Client: How does a binder cover a site where arginines and acidic side chains lie among small nonpolar patches? That is the problem this bacterial DUF7700 domain-containing protein poses for a nanobody.

The target sequence is: MEKQTSSTTKSDPIIIEQAGMRMTVAHRQGVGGTDEGLTFDITTAGSENAGKRILRFDCFYKNPHYHVGPSGGLDAAHKMKEEGVKDSVRWTLTQLKTRFPSMVKEAGYEEIAERIDQQAIADQLTRLEPEILAKY

The starting nanobody is: QVQLQESGGGLVQPGGSLRLSCAASGSISSIFLMGWYRQVPGKERELVATIYGDRPLMFADSARGRFTISRGNAKNTVYLQMNNLKPEDTAVYYCWSFTFGDDSYETWGQGTQVTVSS

Consultant: It has to pair charges while burying the surface between them. All structures and binding effects discussed here are computed, not measured. Numbering runs sequentially along each chain, without an antibody scheme.

Client: What happens with Phe100 to Gln and Gly101 to Glu, in the binder's CDR3?

Consultant: The predicted effect is strongly negative. Phe100 originally lies against target Ala26, Arg28, Thr39 and Asp41, while the Gly101 backbone hydrogen-bonds to target Arg56. The mutant cannot be placed reliably, so its contacts are unknown and neither substitution can be singled out.

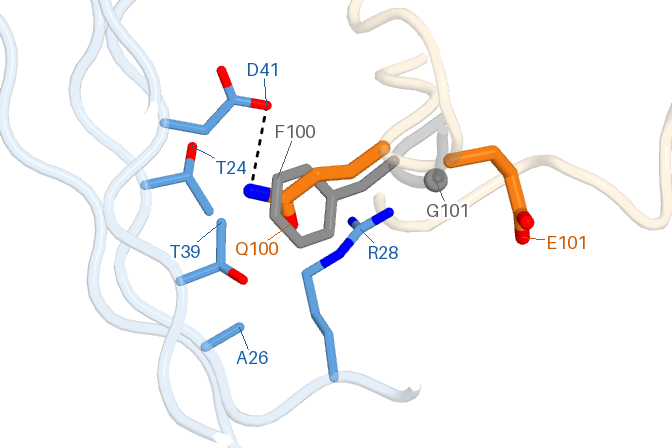
Phe100 to Gln and Gly101 to Glu, with old side chains gray, new ones orange, and target residues including Ala26, Arg28 and Asp41 blue. The close-ups each come from a single predicted structure, whose polar contacts are dashed; some don't hold up in repeat predictions, and the text doesn't count them.

Client: And Phe100 to Gln with Glu106 to Trp, also in CDR3?

Consultant: That pair is predicted to be very damaging. Glu106 forms a salt bridge with target Arg22 and touches target Ala50 and Gly51. Tryptophan cannot supply that charge, which may contribute, but no dependable binding arrangement emerges.

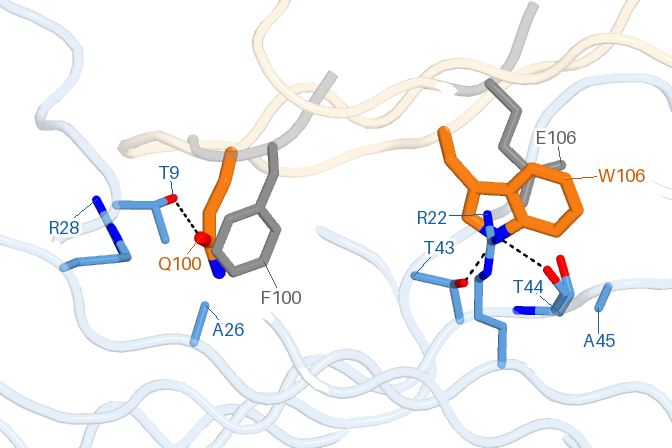
Glu106 to Trp and Phe100 to Gln, with target Arg22, Ala26 and Arg28.

Client: What about Phe59 to Asp in CDR2, with Glu106 to Asp?

Consultant: This mutant is predicted to be advantageous and becomes the working design. Position 59 has no stable target contact either way. Asp106 keeps the bridge to target Arg22 and the contacts with Ala50 and Gly51, while binder Arg55 gains packing against target Asp12. The shorter acid may fit better, though this pair alone cannot show that.

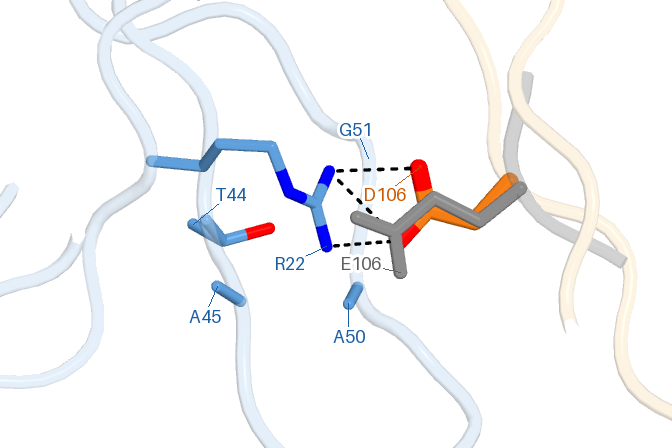
Glu106 to Asp beside target Arg22, Ala50 and Gly51.

Client: How does Gly101 to Tyr fare alone?

Consultant: It is predicted to be very harmful. The backbone hydrogen bond to target Arg56 survives, so the contacts do not explain the loss. Perhaps the loop needs glycine's small size or conformational freedom.

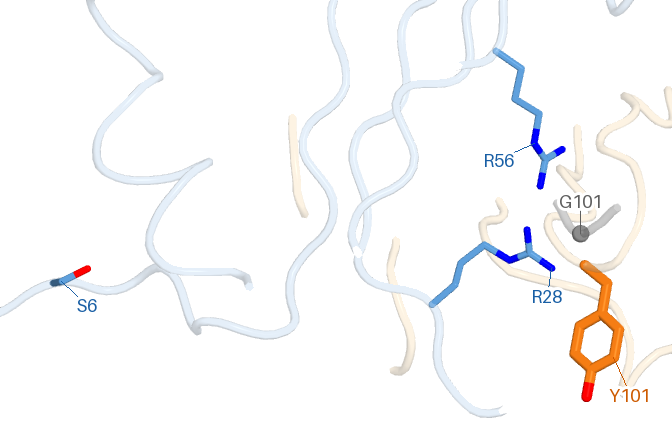
Gly101 to Tyr with target Ser6, Arg28 and Arg56.

Client: What does Arg55 to Tyr do in CDR2?

Consultant: Its predicted effect is negative. Arginine forms a salt bridge with Asp12 in a target loop, whereas tyrosine finds no lasting partner. Binder Leu57 gains contact with target Ile15, apparently too little to replace the charge pair.

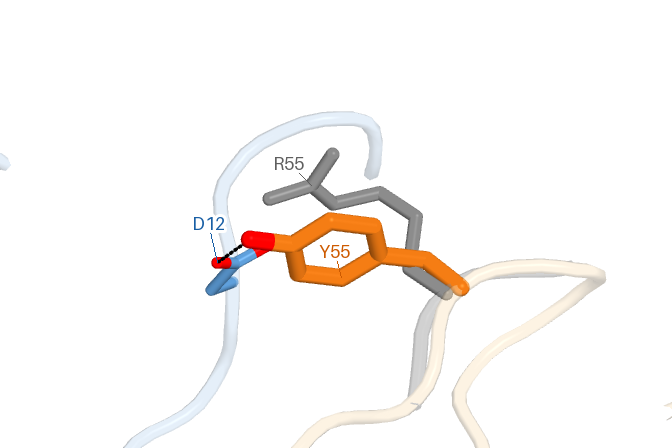
Arg55 to Tyr with target Asp12.

Client: Suppose we change Asp106 to Glu again, keeping Asp59?

Consultant: The reversal is predicted to be highly damaging. Either acid pairs with target Arg22, but with glutamate, binder Glu44 loses contact with target Gly46, and binder Leu57 with target Asp12. This isolates a preference for aspartate, possibly because an extra methylene alters how the nanobody sits.

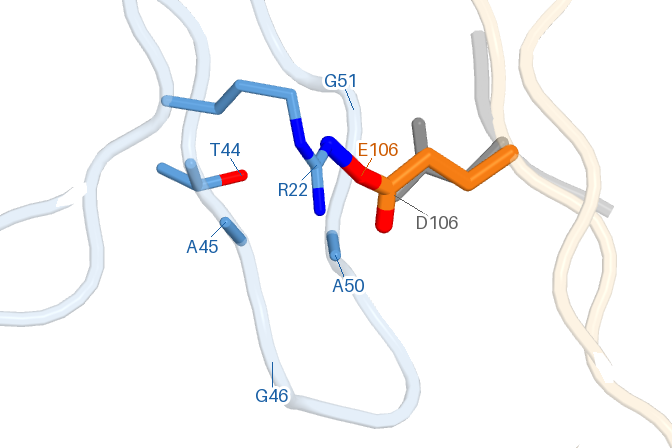
Asp106 to Glu with target Arg22, Gly46, Ala50 and Gly51.

Client: What about Gly101 to Gln together with Ser104 to Phe?

Consultant: A large negative effect is predicted. In the working design, CDR3's Ser104 hydrogen-bonds to target Asp41 and Arg56, and the Gly101 backbone also engages that arginine. Phenylalanine lacks serine's hydroxyl, but the mutant's placement is too uncertain to establish a cause.

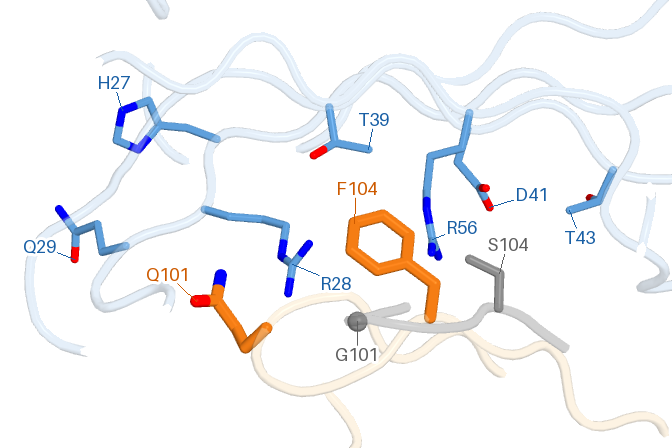
Ser104 to Phe and Gly101 to Gln, with target Arg28, Asp41 and Arg56.

Client: And Ser27 to Ala in CDR1, with Trp96 to Ser in CDR3?

Consultant: Together they are predicted to be harmful. Position 27 has no persistent contact before or after, while Ser96 gives up tryptophan's packing against target Arg22. The nanobody shifts: its Phe98 meets that arginine, and its Tyr37 and Trp108 reach target Gly46, but its Glu44 and Thr50 leave target Gly46 and Ile15, respectively. Losing the indole ring seems the likelier cause.

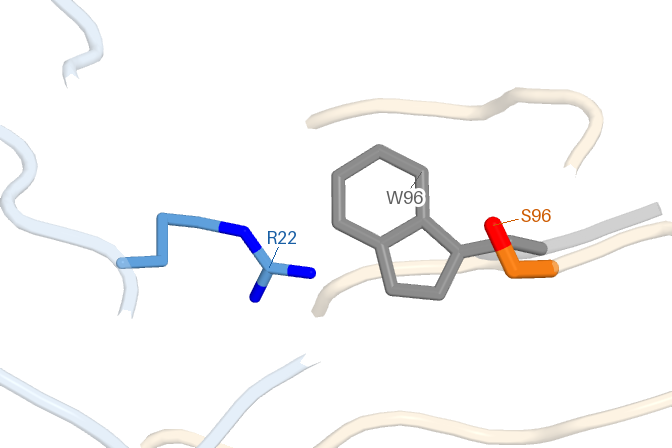
Trp96 to Ser with target Arg22.

Client: What follows from Tyr52 to Gly in CDR2, plus Gly101 to Asp?

Consultant: This mutant is predicted to be severely damaging. Asp101 keeps the backbone bond to target Arg56, adds a salt bridge and backbone bond to target Arg28, and hydrogen-bonds to target Ser6 and Ser7. However, Tyr52's packing against target Asp12 and Pro13 disappears, as does that of binder Tyr37 on target Glu17 and binder Thr50 on target Ile15. New polar contacts need not repay lost packing, and either substitution could be costly.

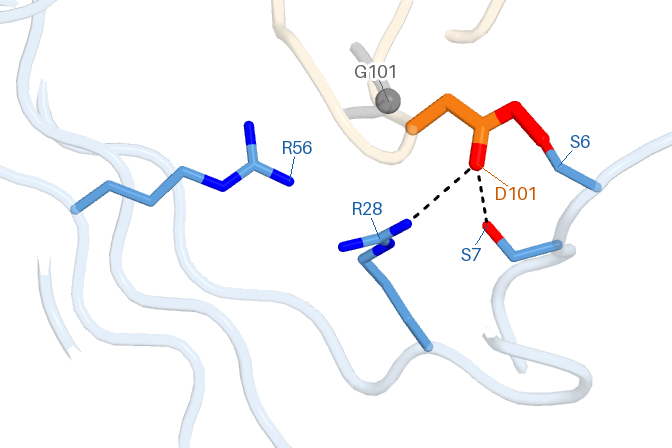
Gly101 to Asp with target Ser6, Ser7, Arg28 and Arg56.

Client: How about Ser29 to Asp in CDR1, with Phe98 to Tyr in CDR3?

Consultant: The predicted effect is positive, and both enter the working design. Tyr98 preserves the ring's contact with Thr24 on a target strand and adds a hydrogen bond to target Asp41. Position 29 makes no consistent contact in either form, so the new hydroxyl is a plausible explanation, though not an isolated one.

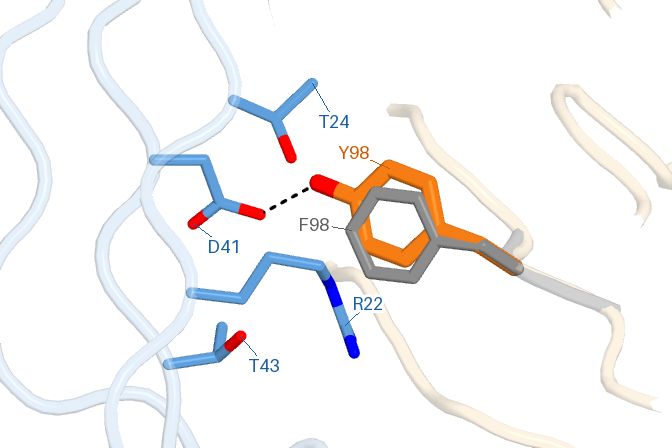
Phe98 to Tyr with target Thr24 and Asp41.

Client: What does Gly101 to Trp do?

Consultant: Tryptophan is predicted to be very harmful there. Its backbone still bonds to target Arg56 and now also to target Arg28, so the contacts leave the result unexplained. As with tyrosine, bulk may strain the loop.

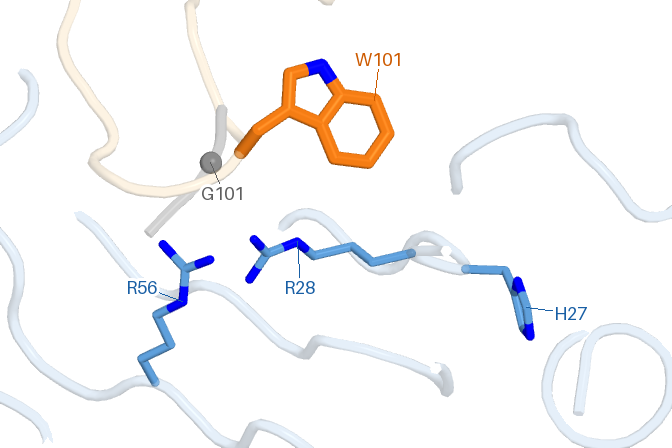
Gly101 to Trp with target His27, Arg28 and Arg56.

Client: And Gly101 to Gln by itself?

Consultant: The predicted effect is negative, although the backbone bond to target Arg56 remains. A flexible polar side chain thus carries a penalty too, suggesting that glycine's lack of a side chain is what matters.

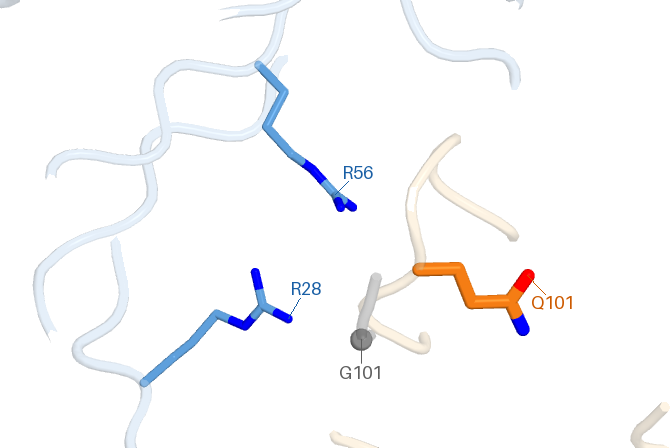
Gly101 to Gln with target Arg28 and Arg56.

Client: What about Tyr52 to Arg, with Asp102 to Lys in CDR3?

Consultant: That combination is predicted to be damaging. Arg52 only grazes target Pro13, where tyrosine covered both it and Asp12. Lys102 trades a salt bridge to target Arg28 for glancing contact with that residue and target Arg56. Binder Ser104 gains a hydrogen bond to Arg56, but lost packing and like-charge repulsion probably outweigh it.

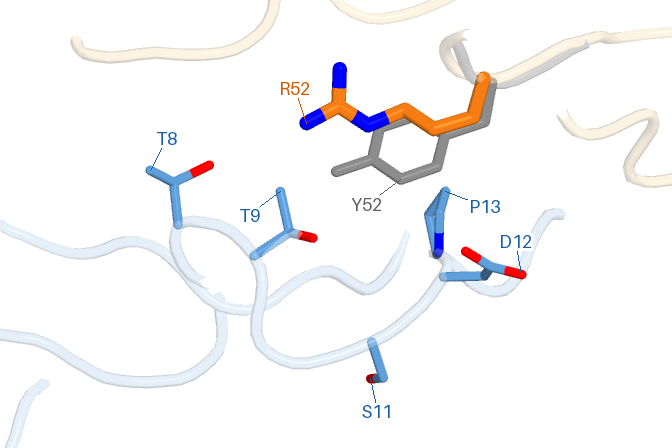
Tyr52 to Arg with target Ser11, Asp12 and Pro13.

Client: How does Phe100 to Leu compare?

Consultant: It is predicted to be helpful and joins the working design. Leucine stays against target Arg28 and Asp41 while giving up target Ala26 and Thr39, and the binder's Gly101 backbone gains a hydrogen bond to Arg28. A smaller hydrophobic side chain may let the loop settle more closely.

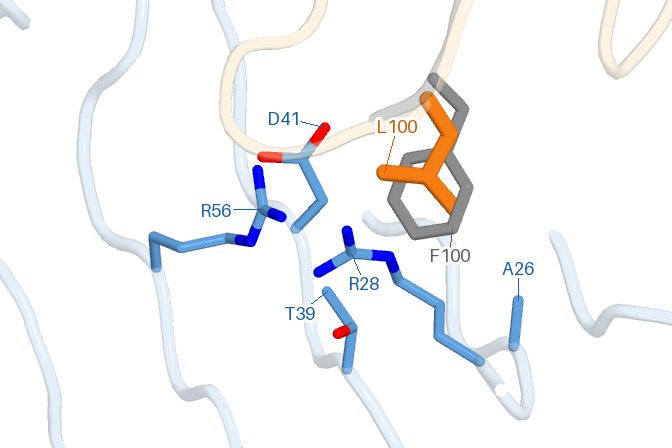
Phe100 to Leu with target Ala26, Arg28, Thr39 and Asp41.

Client: And Phe32 to Pro in CDR1, with Asp106 to Ser?

Consultant: The predicted effect is strongly negative. Pro32 loses phenylalanine's contacts with target Pro13 and Ala26, while Ser106 drops the bridge to target Arg22 and only brushes target Ala50 and Gly51. The nanobody moves, breaking the backbone hydrogen bond between its Arg45 and target Gly46. Both substitutions remove interactions, so their shares are unclear.

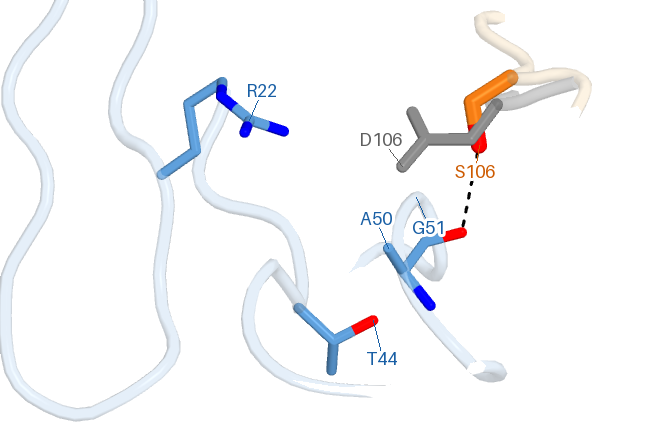
Asp106 to Ser with target Arg22, Ala50 and Gly51.

Client: What happens with Trp96 to Gln?

Consultant: It is predicted to be highly damaging. Glutamine scarcely reaches target Arg22, against which tryptophan rests. Together with the serine mutant, this suggests that the arginine favors a broad aromatic face, perhaps through cation-pi attraction.

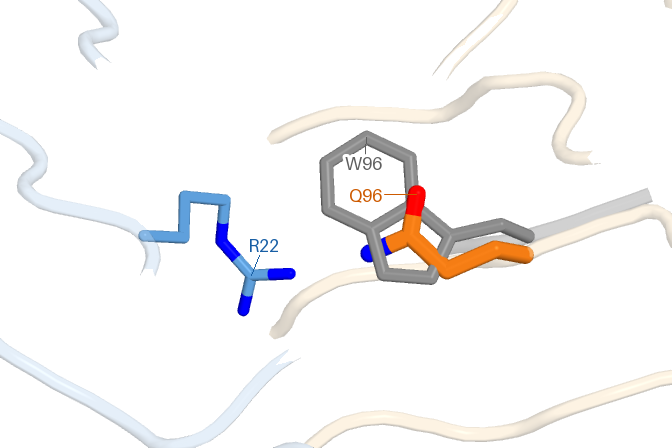
Trp96 to Gln with target Arg22.

Client: Which design comes out best overall?

Consultant: The one carrying Ser29 to Asp, Phe59 to Asp, Phe98 to Tyr, Phe100 to Leu and Glu106 to Asp. Their combined predicted effect is strongly positive relative to the start, and the interface is modelled with confidence.

Its sequence is: QVQLQESGGGLVQPGGSLRLSCAASGSIDSIFLMGWYRQVPGKERELVATIYGDRPLMDADSARGRFTISRGNAKNTVYLQMNNLKPEDTAVYYCWSYTLGDDSYDTWGQGTQVTVSS

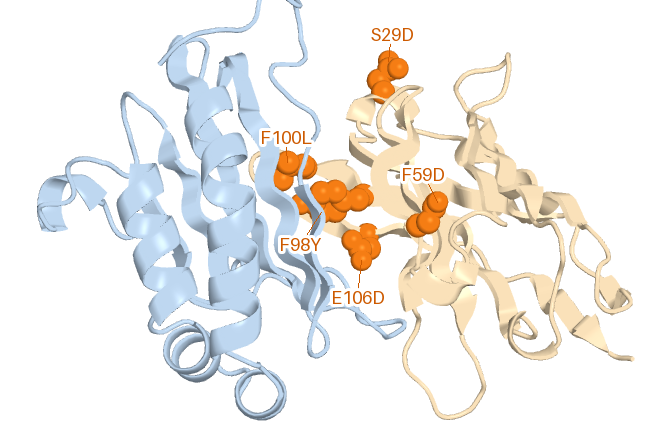
The whole final complex, with the target pale blue, the binder pale orange, and side chains that differ from the start as orange spheres.

Client: So what does this target want from a binder?

Consultant: The predictions favor a CDR3 fitted around the target's arginines: aromatic Trp96 and short, acidic Asp106 for Arg22, compact, hydrophobic Leu100 and acidic Asp102 for Arg28, and the Gly101 backbone for Arg28 and Arg56. Hydroxyls on binder Tyr98 and Ser104 appear to suit target Asp41. At the target's Asp12 and Pro13 loop, the predictions favor a positive charge at binder position 55 and rings at 32 and 52. Support for positions 32, 52, 98, 102 and 104 is less direct, since it comes from paired substitutions.

They argue against adding a side chain at 101, lengthening the acid at 106, exchanging the ring at 96 for a small or polar group, and removing or reversing paired charges. Extra contacts alone do not ensure better predicted binding.